Recognition of a charged surface on a Vittaforma corneae CYTH domain

A surface rich in lysine and arginine poses a problem of placement. Opposite charges attract, but both must shed water to pair, so a salt bridge repays its cost only when the geometry is good. The site considered here, on a CYTH domain-containing protein from Vittaforma corneae, mixes such charges with aromatic rings, amides and an isoleucine. The binder is a 94-residue miniprotein. All structures and binding outcomes are computational estimates, and none has been measured.

Target sequence: MKQRFTLLDLRATVNELNERLTNTFIQNFYSTQQRFIYIKFSNKDTLLVEPGFRFHLTQNADSEISHFCKKLREKCRHARVHRIYQFGFDRIAIIDLQRVRIVIEFFSAGNMLVLDENDQILELLRPVEELGIIRHSKYVFNSVDIDLSFNTFKECNNLSSILPFEKEYIEAIKERIQK

Starting binder sequence: SKAERKEVYRIADRLEDVMTDAVALARSEEAADRLEALNDAIDDMLLSDLTPAEKREELRKVKEKLRRVIETYAEELGLSEELKREIEEVFGEI

Co-folded model of the target and the binder:
């Protein structure tokens, strides 16, 4: 059974990757017949991405290419890594390449997207038409507005009714409020 | 064969590596665009239904096109001696 990142795992991993990969550039992308995506960086590090589950540096990469890899190469190859960070309290990592951003979702079935400067979806691994997650649509970060809802949040005991995220994310939000 | 396919993908990866490094050095957008066009051609070839032997032949065509780009855009590319050496090593494998 695959082990999915917690929010704390994601934060720790993102901080490590940011320190190690900032100011490198994207060398290439690879994928096998599975849903694993490998990103090679100019410093020779390789990042394995398993959307929905985890990512980490690895020594185990192949030279295989998929059609999605081709699309990623077209938008991101040679781009310089500006920063790597977690978006708010979501299980979402962002690789900021300045002109475009790679967005990786670590919840549900997972996803990997390329956004332009206006959050328009240029490419994505998994279209979800019923949610409007398709090319040329604006990607909406479904974060809760923590600043606007702190008082309402403290008065509401059922966070699941206002946060459509997984249990682990909800628990992380509760811990932050209590601190 | 599986060995032939694996070798084609390995060589293609090395060729793309050196071209991507050259894009980082390029002094003009036109020179960089020529190199990216070759990278795109390699990607399209890898995704095609060609046999490994046919893909190897496509790599030889890319090698000759890259040689001409390097000759035509020598000043705009600004290749280091190390990168020139790496390119020749890859060419020898094709």
């Amino acid at each position: 059974m695959k082990q999915r990142f917690t929010l704390l795992d994601l934060r720790a991993t993102v901080n490590e990757l940011n320190e190690r990969l900032t100011n490198t550039f994207i060398q290439n992308f690879y994928s096998t017949q599975q849903r694993f995506i490998y990103i090679k960086f100019s410093n020779k590090d390789t990042l394995l991405v398993e959307p929905g589950f985890r990512f980490h540096l690895t020594q185990n990469a192949d030279s295989e290419i998929s059609h999605f890899c081709k699309k990623l190469r077209e938008k991101c190859r040679h781009a310089r890594v500006h920063r790597i960070y977690q978006f708010g309290f979501d299980r979402i990592a962002i690789i900021d390449l300045q002109r475009v951003r790679i967005v990786i979702e670590f919840f549900s079935a997972g996803n990997m997207l390329v956004l332009d400067e206006n959050d328009q979806i240029l490419e994505l691994l998994r279209p979800v038409e019923e949610l409007g997650i398709i090319r040329h649509s604006k990607y909406v970060f479904n974060s809760v507005d923590i600043d606007l809802s702190f008082n309402t949040f403290k008065e509401c005991n059922n966070l699941s009714s206002i946060l459509p995220f997984e249990k682990e994310y909800i628990e992380a939000i509760k811990e932050r409020i209590q601190k | 064969s599986k060995a032939e396919r694996k070798e084609v993908y390995r060589i293609a990866d090395r060729l793309e590596d050196v071209m991507t490094d050259a894009v980082a050095l390029a002094r003009s957008e036109e020179a960089a665009d020529r190199l990216e066009a070759l990278n795109d051609a390699i990607d399209d070839m890898l995704l095609s239904d060609l046999t490994p032997a046919e893909k190897r032949e496509e790599l030889r065509k890319v090698k000759e096109k890259l040689r001409r780009v390097i000759e035509t855009y020598a000043e705009e590319l600004g290749l280091s001696e190390e990168l020139k050496r790496e390119i020749e090593e890859v060419f020898g494998e094709i």

On the binder's first helix, D13 and D17 pair with target K40, E16 pairs with target R73 and R77, and T20 rests against target Q27 and H78. On the second, D40, D43 and D44 face target K70, R73 and R77, while L46 and L47 cover target I65. Each mutant is built on the baseline, the best design so far, and compared with it. Changes always name binder residues.

With D21E in place, the target is predicted to be engaged better than by the starting design. The aspartate, on the first helix, donates no hydrogen but accepts one from target Q27. Glutamate gives up that hydrogen bond and, being a methylene longer, lies against target F25. Binder T20 also gains contact with target F25 and R77, and binder D17 settles against Q27. Better cover of the aromatic ring plausibly outweighs the lost bond. D21E enters the baseline.

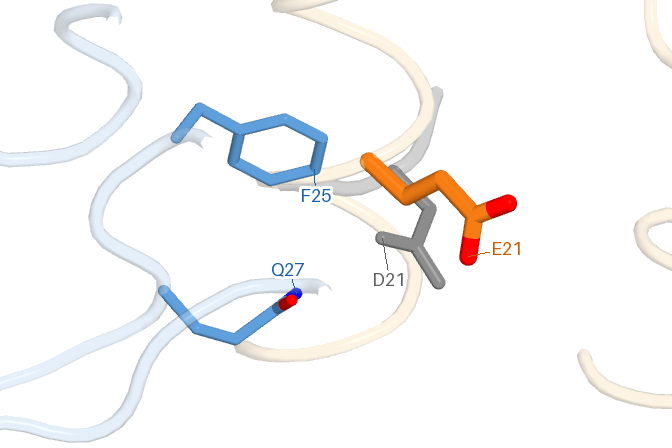
D21E beside target F25 and Q27, with the old side chain in gray, the new in orange and target residues in blue. Each close-up shows one of several predicted models, with close polar atoms joined by dashes; the discussion ignores those that don't recur across predictions.

Once E16Q+N39Q+D40S is considered, binding is expected to fall far below the baseline. Binder E16 loses its salt bridges to target R73 and R77 and its hydrogen bond to N28, and the glutamine only grazes them. On the second helix, S40 cannot replace the salt bridge to target R77, although Q39 adds a hydrogen bond to target H78. Stripping charge from around the arginines is a likely cause, but the changes are not separated here. The mutant is dropped.

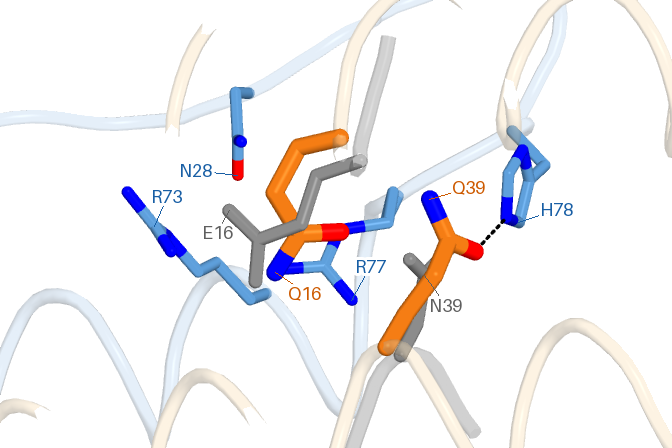
E16Q and N39Q with target N28, R73, R77 and H78.

What N39Q alone does to predicted binding is reduce it. Both amides lie against target R77, and the longer one also reaches H78 with a hydrogen bond. However, binder E36 loses its own bond to that histidine, while binder T20 parts from R77 and E21 from target F25. The new bond seems to come at its neighbors' expense, and the baseline stands.

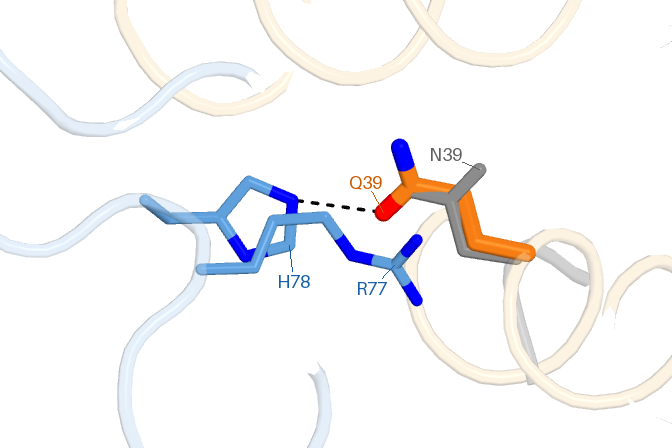
N39Q with target R77 and H78.

The computed effect of D40S alone is weaker engagement than the baseline's. The short, neutral serine gives up the salt bridge to target R77 and only brushes that residue and K70. Binder E36 takes up a salt bridge with R77, but binder T20 and E21 both lose contact with target F25. The substitute pairing apparently does not cover these losses, and the mutant is set aside.

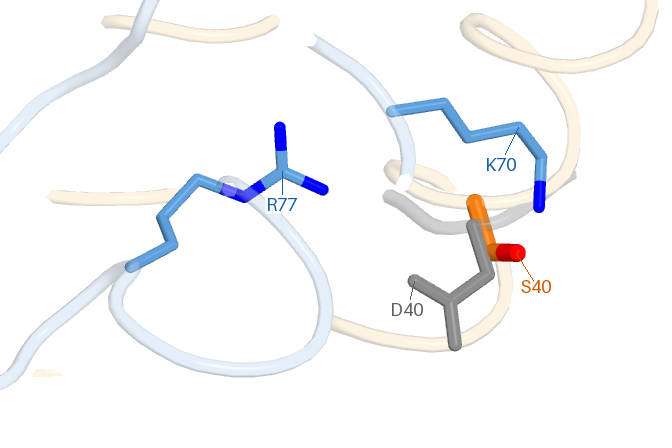
D40S with target K70 and R77.

When T20S is set against the baseline, its predicted binding is far inferior. Threonine touches target F25, Q27, R77 and H78. Serine, lacking the methyl group, keeps only Q27 and H78, making a hydrogen bond to the latter. Binder E21 also leaves F25 for a salt bridge with target K44. In this background, the new polar contacts probably cannot compensate for uncovering F25. The baseline keeps threonine.

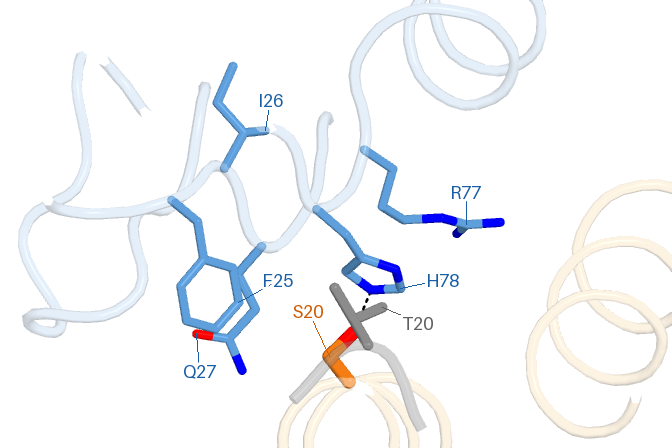
T20S with target F25, I26, Q27, R77 and H78.

In the event of D17G, affinity will probably decrease. The aspartate forms a salt bridge with target K40 and meets Q27 through both close contact and a backbone hydrogen bond. Glycine retains only a faint contact with Q27. Its flexibility may also loosen the first helix, adding to the cost of the lost charge. D17 is retained.

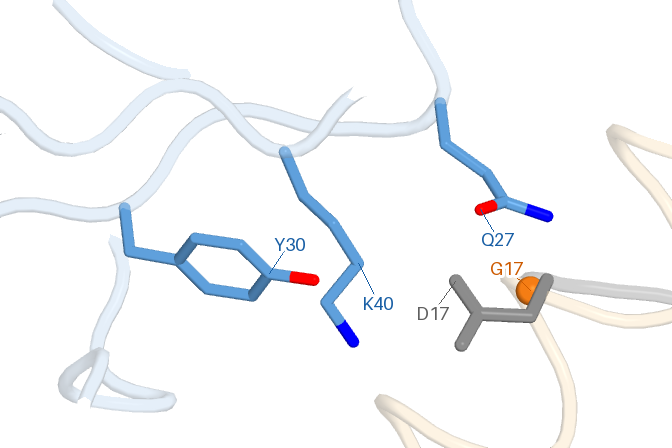
D17G with target Q27, Y30 and K40.

With I11L+A24Y+D40S in place, the model has the target engaged better than by the baseline. Binder position 11 makes no lasting target contact with either side chain, and S40 again forfeits the salt bridge to target R77. On the first helix, A24 touches only target F25, whereas tyrosine spans F25 and H78, offering a broad ring to their flat faces. Since D40S alone is unfavorable, the tyrosine is a plausible source of the gain, though an indirect effect of I11L cannot be excluded. All three changes are carried forward.

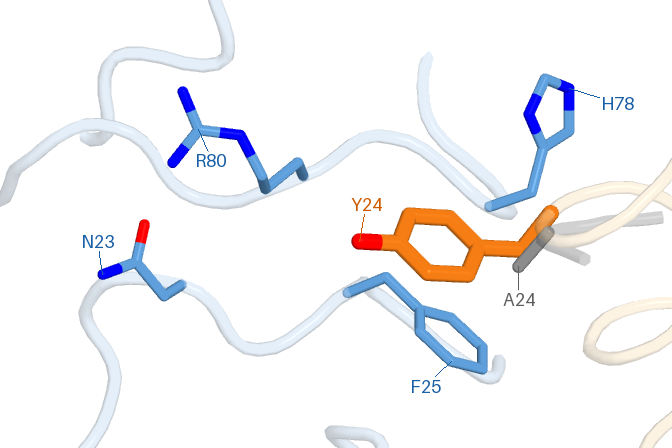
A24Y with target N23, F25, H78 and R80.

For E16Q+M19Q+N39Q, binding is expected to decrease relative to the new baseline. Binder Q16 makes hydrogen bonds to target N28 and R73 but has no charge to pair with R73 or R77. Binder position 19 stays clear of the target. Q39 again bonds to target H78, and binder T20 loses contact with F25. The result fits a preference for an acid at position 16, though N39Q may share the responsibility. None of these changes is kept.

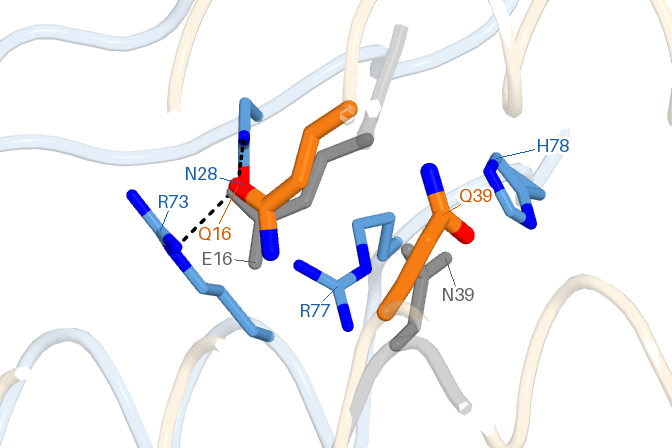
E16Q and N39Q with target N28, R73, R77 and H78.

What D43E does to predicted binding is reduce it sharply. The aspartate, on the second helix, lies against target I65 and K70 while pairing with R73 and R77. The mutant yields no reliable model of the complex, so its contacts cannot be read. Because the charge is unchanged, the result suggests that side-chain length matters in this closely surrounded position. D43 stays.

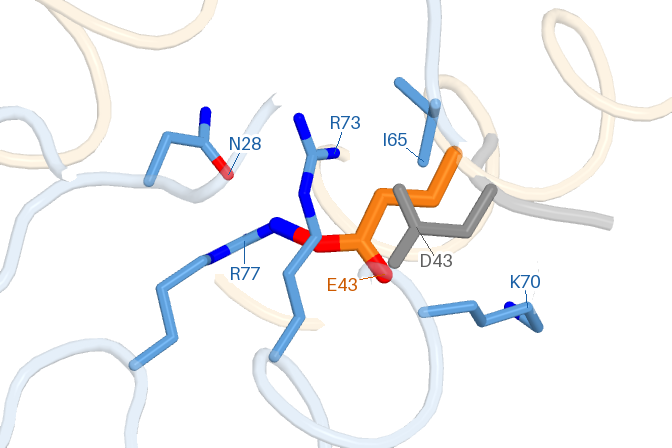
D43E with target N28, I65, K70, R73 and R77.

The computed effect of N39Q+D43Y+L46V+L47W is a large loss of engagement. Again the binder cannot be placed with confidence. Tyrosine removes the charge that D43 offers the target arginines, valine shortens the side chain meeting target I65, and tryptophan adds bulk where L47 fits against target I65, S66, H67 and K70. Crowding and lost charge are reasonable suspects, but no single change can be blamed. The baseline is unchanged.

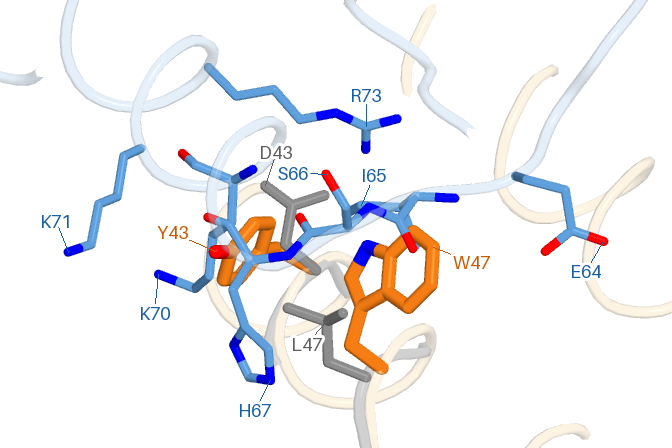
D43Y and L47W, laid onto the earlier design's pose, with target E64, I65, S66, H67, K70, K71 and R73.

Set against the baseline, K2E+T20S+A32R+N39Q is predicted to be superior. Binder positions 2 and 32 previously make no steady contact; now E2 lies near the like-charged target E64, and R32 just reaches target H78. S20 again trades contact with target F25 and R77 for a hydrogen bond to H78, while Q39 rests on R77 without bonding to H78. Binder D17 and Y24 gain hydrogen bonds to target Q27, and binder D13 gains contact with target S63.

T20S and N39Q are each unfavorable alone in the earlier background, and the contacts do not fully explain the reversal. One possibility is that Y24 now covers target F25, making the threonine methyl dispensable. All four changes join the baseline.

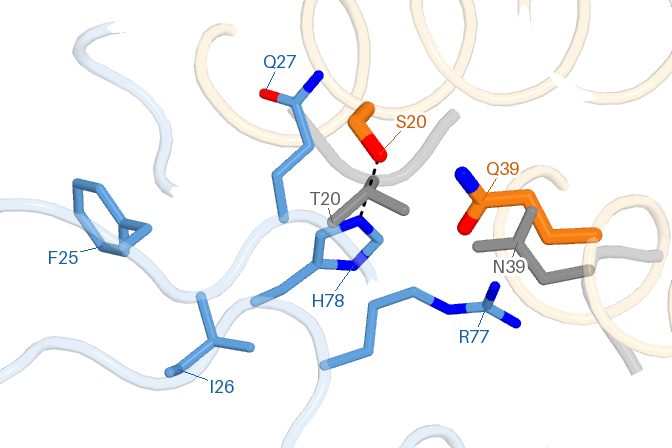
T20S and N39Q with target F25, I26, Q27, R77 and H78.

In the event of K6L+Y9N+S20N+L47M, affinity will probably drop steeply. Binder position 6 remains off the interface. Y9 lies along target S63 and E64, which the smaller asparagine scarcely reaches. N20 bonds to the backbone of target Q27 in place of serine's bond to H78, and binder D17 and Y24 lose their hydrogen bonds to Q27. M47 keeps most of leucine's contacts but misses target S66. The damage may be spread over several places, and the mutant is discarded.

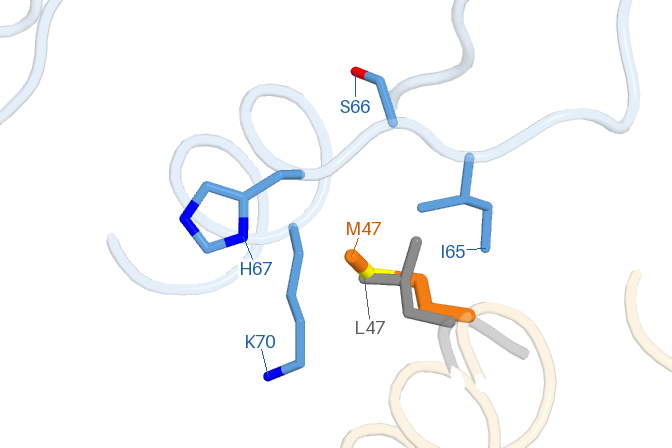
L47M with target I65, S66, H67 and K70.

With Y9L+R10M+D13S+L46M in place, the target is predicted to be engaged about as well as by the baseline. Leucine preserves tyrosine's contacts with target S63 and E64, and binder position 10 remains marginal. S13 keeps the hydrogen bond and contact with target Y30 but loses S63 and the salt bridge to K40, while M46 draws away from target I65. These positions appear fairly tolerant, perhaps partly because binder D17 still serves K40, although gains and losses could cancel. The baseline is kept.

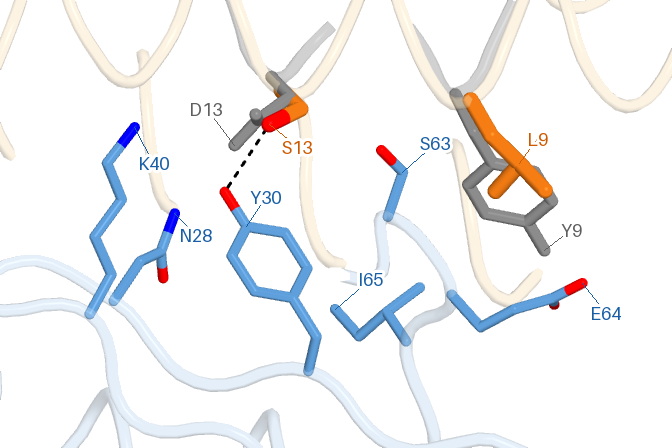
D13S and Y9L with target N28, Y30, K40, S63, E64 and I65.

Once L47R is considered, binding is expected to decrease. Arginine still touches target I65, H67 and K70 and adds a hydrogen bond to the I65 backbone, but it loses S66. It also brings a positive charge close to target K70. A compact, neutral side chain seems better suited to this spot, and L47 remains.

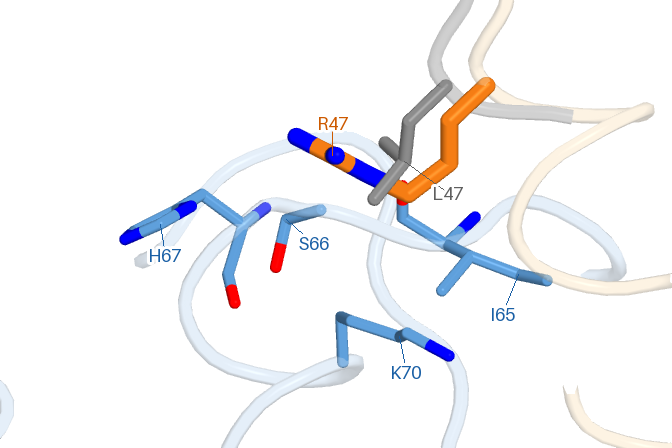
L47R with target I65, S66, H67 and K70.

What S20D+E36K+D43E+L46E does to predicted binding is reduce it greatly. Binder D20 gains a salt bridge to target R77 and keeps a hydrogen bond to H78, but K36 abandons the histidine that E36 holds. E43 still pairs with target R73 and R77, and E46 sets a charge against the nonpolar target I65. On the first helix, D13 loses its salt bridge to target K40, E16 its bond to N28, and D17 its bond to Q27. Satisfying the arginines may here pull the rest of the interface out of register, though the responsible change is not isolated. The mutant is not adopted.

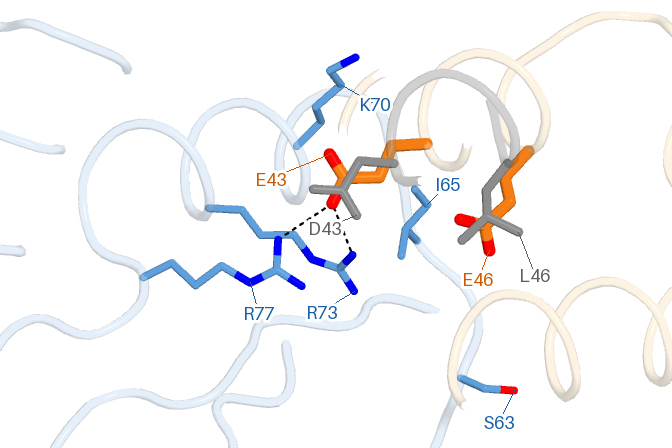
D43E and L46E with target S63, I65, K70, R73 and R77.

The best design therefore carries K2E+I11L+T20S+D21E+A24Y+A32R+N39Q+D40S. It is predicted to bind far better than the start, with a confidently modelled interface.

Final binder sequence: SEAERKEVYRLADRLEDVMSEAVYLARSEEARDRLEALQSAIDDMLLSDLTPAEKREELRKVKEKLRRVIETYAEELGLSEELKREIEEVFGEI

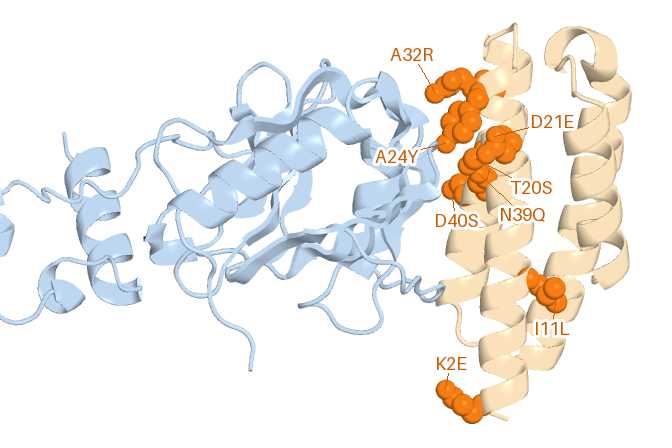
The final complex, with the target in pale blue, the binder in pale orange and side chains that differ from the start as orange spheres.

The predictions favor acids placed precisely against the target's basic residues: binder D17 at K40, and binder E16 and D43 at R73 and R77, with aspartate preferred to glutamate at 43. They also favor cover for target F25 and H78, supplied here by binder Y24, alongside glutamate at 21 and hydrogen bonds to Q27. Binder position 20 suits a small hydroxyl side chain, with the choice of threonine or serine depending on its neighbors. Near target I65, leucine is favored at 47 and a nonpolar residue at 46, while positions 9 and 13 appear to allow some variety.

The designs that fare worse in prediction warn against removing the charge at 16 or 17, enlarging 43, and putting charge or bulk beside target I65. An added hydrogen bond or salt bridge is a poor guide by itself when it displaces contacts around it.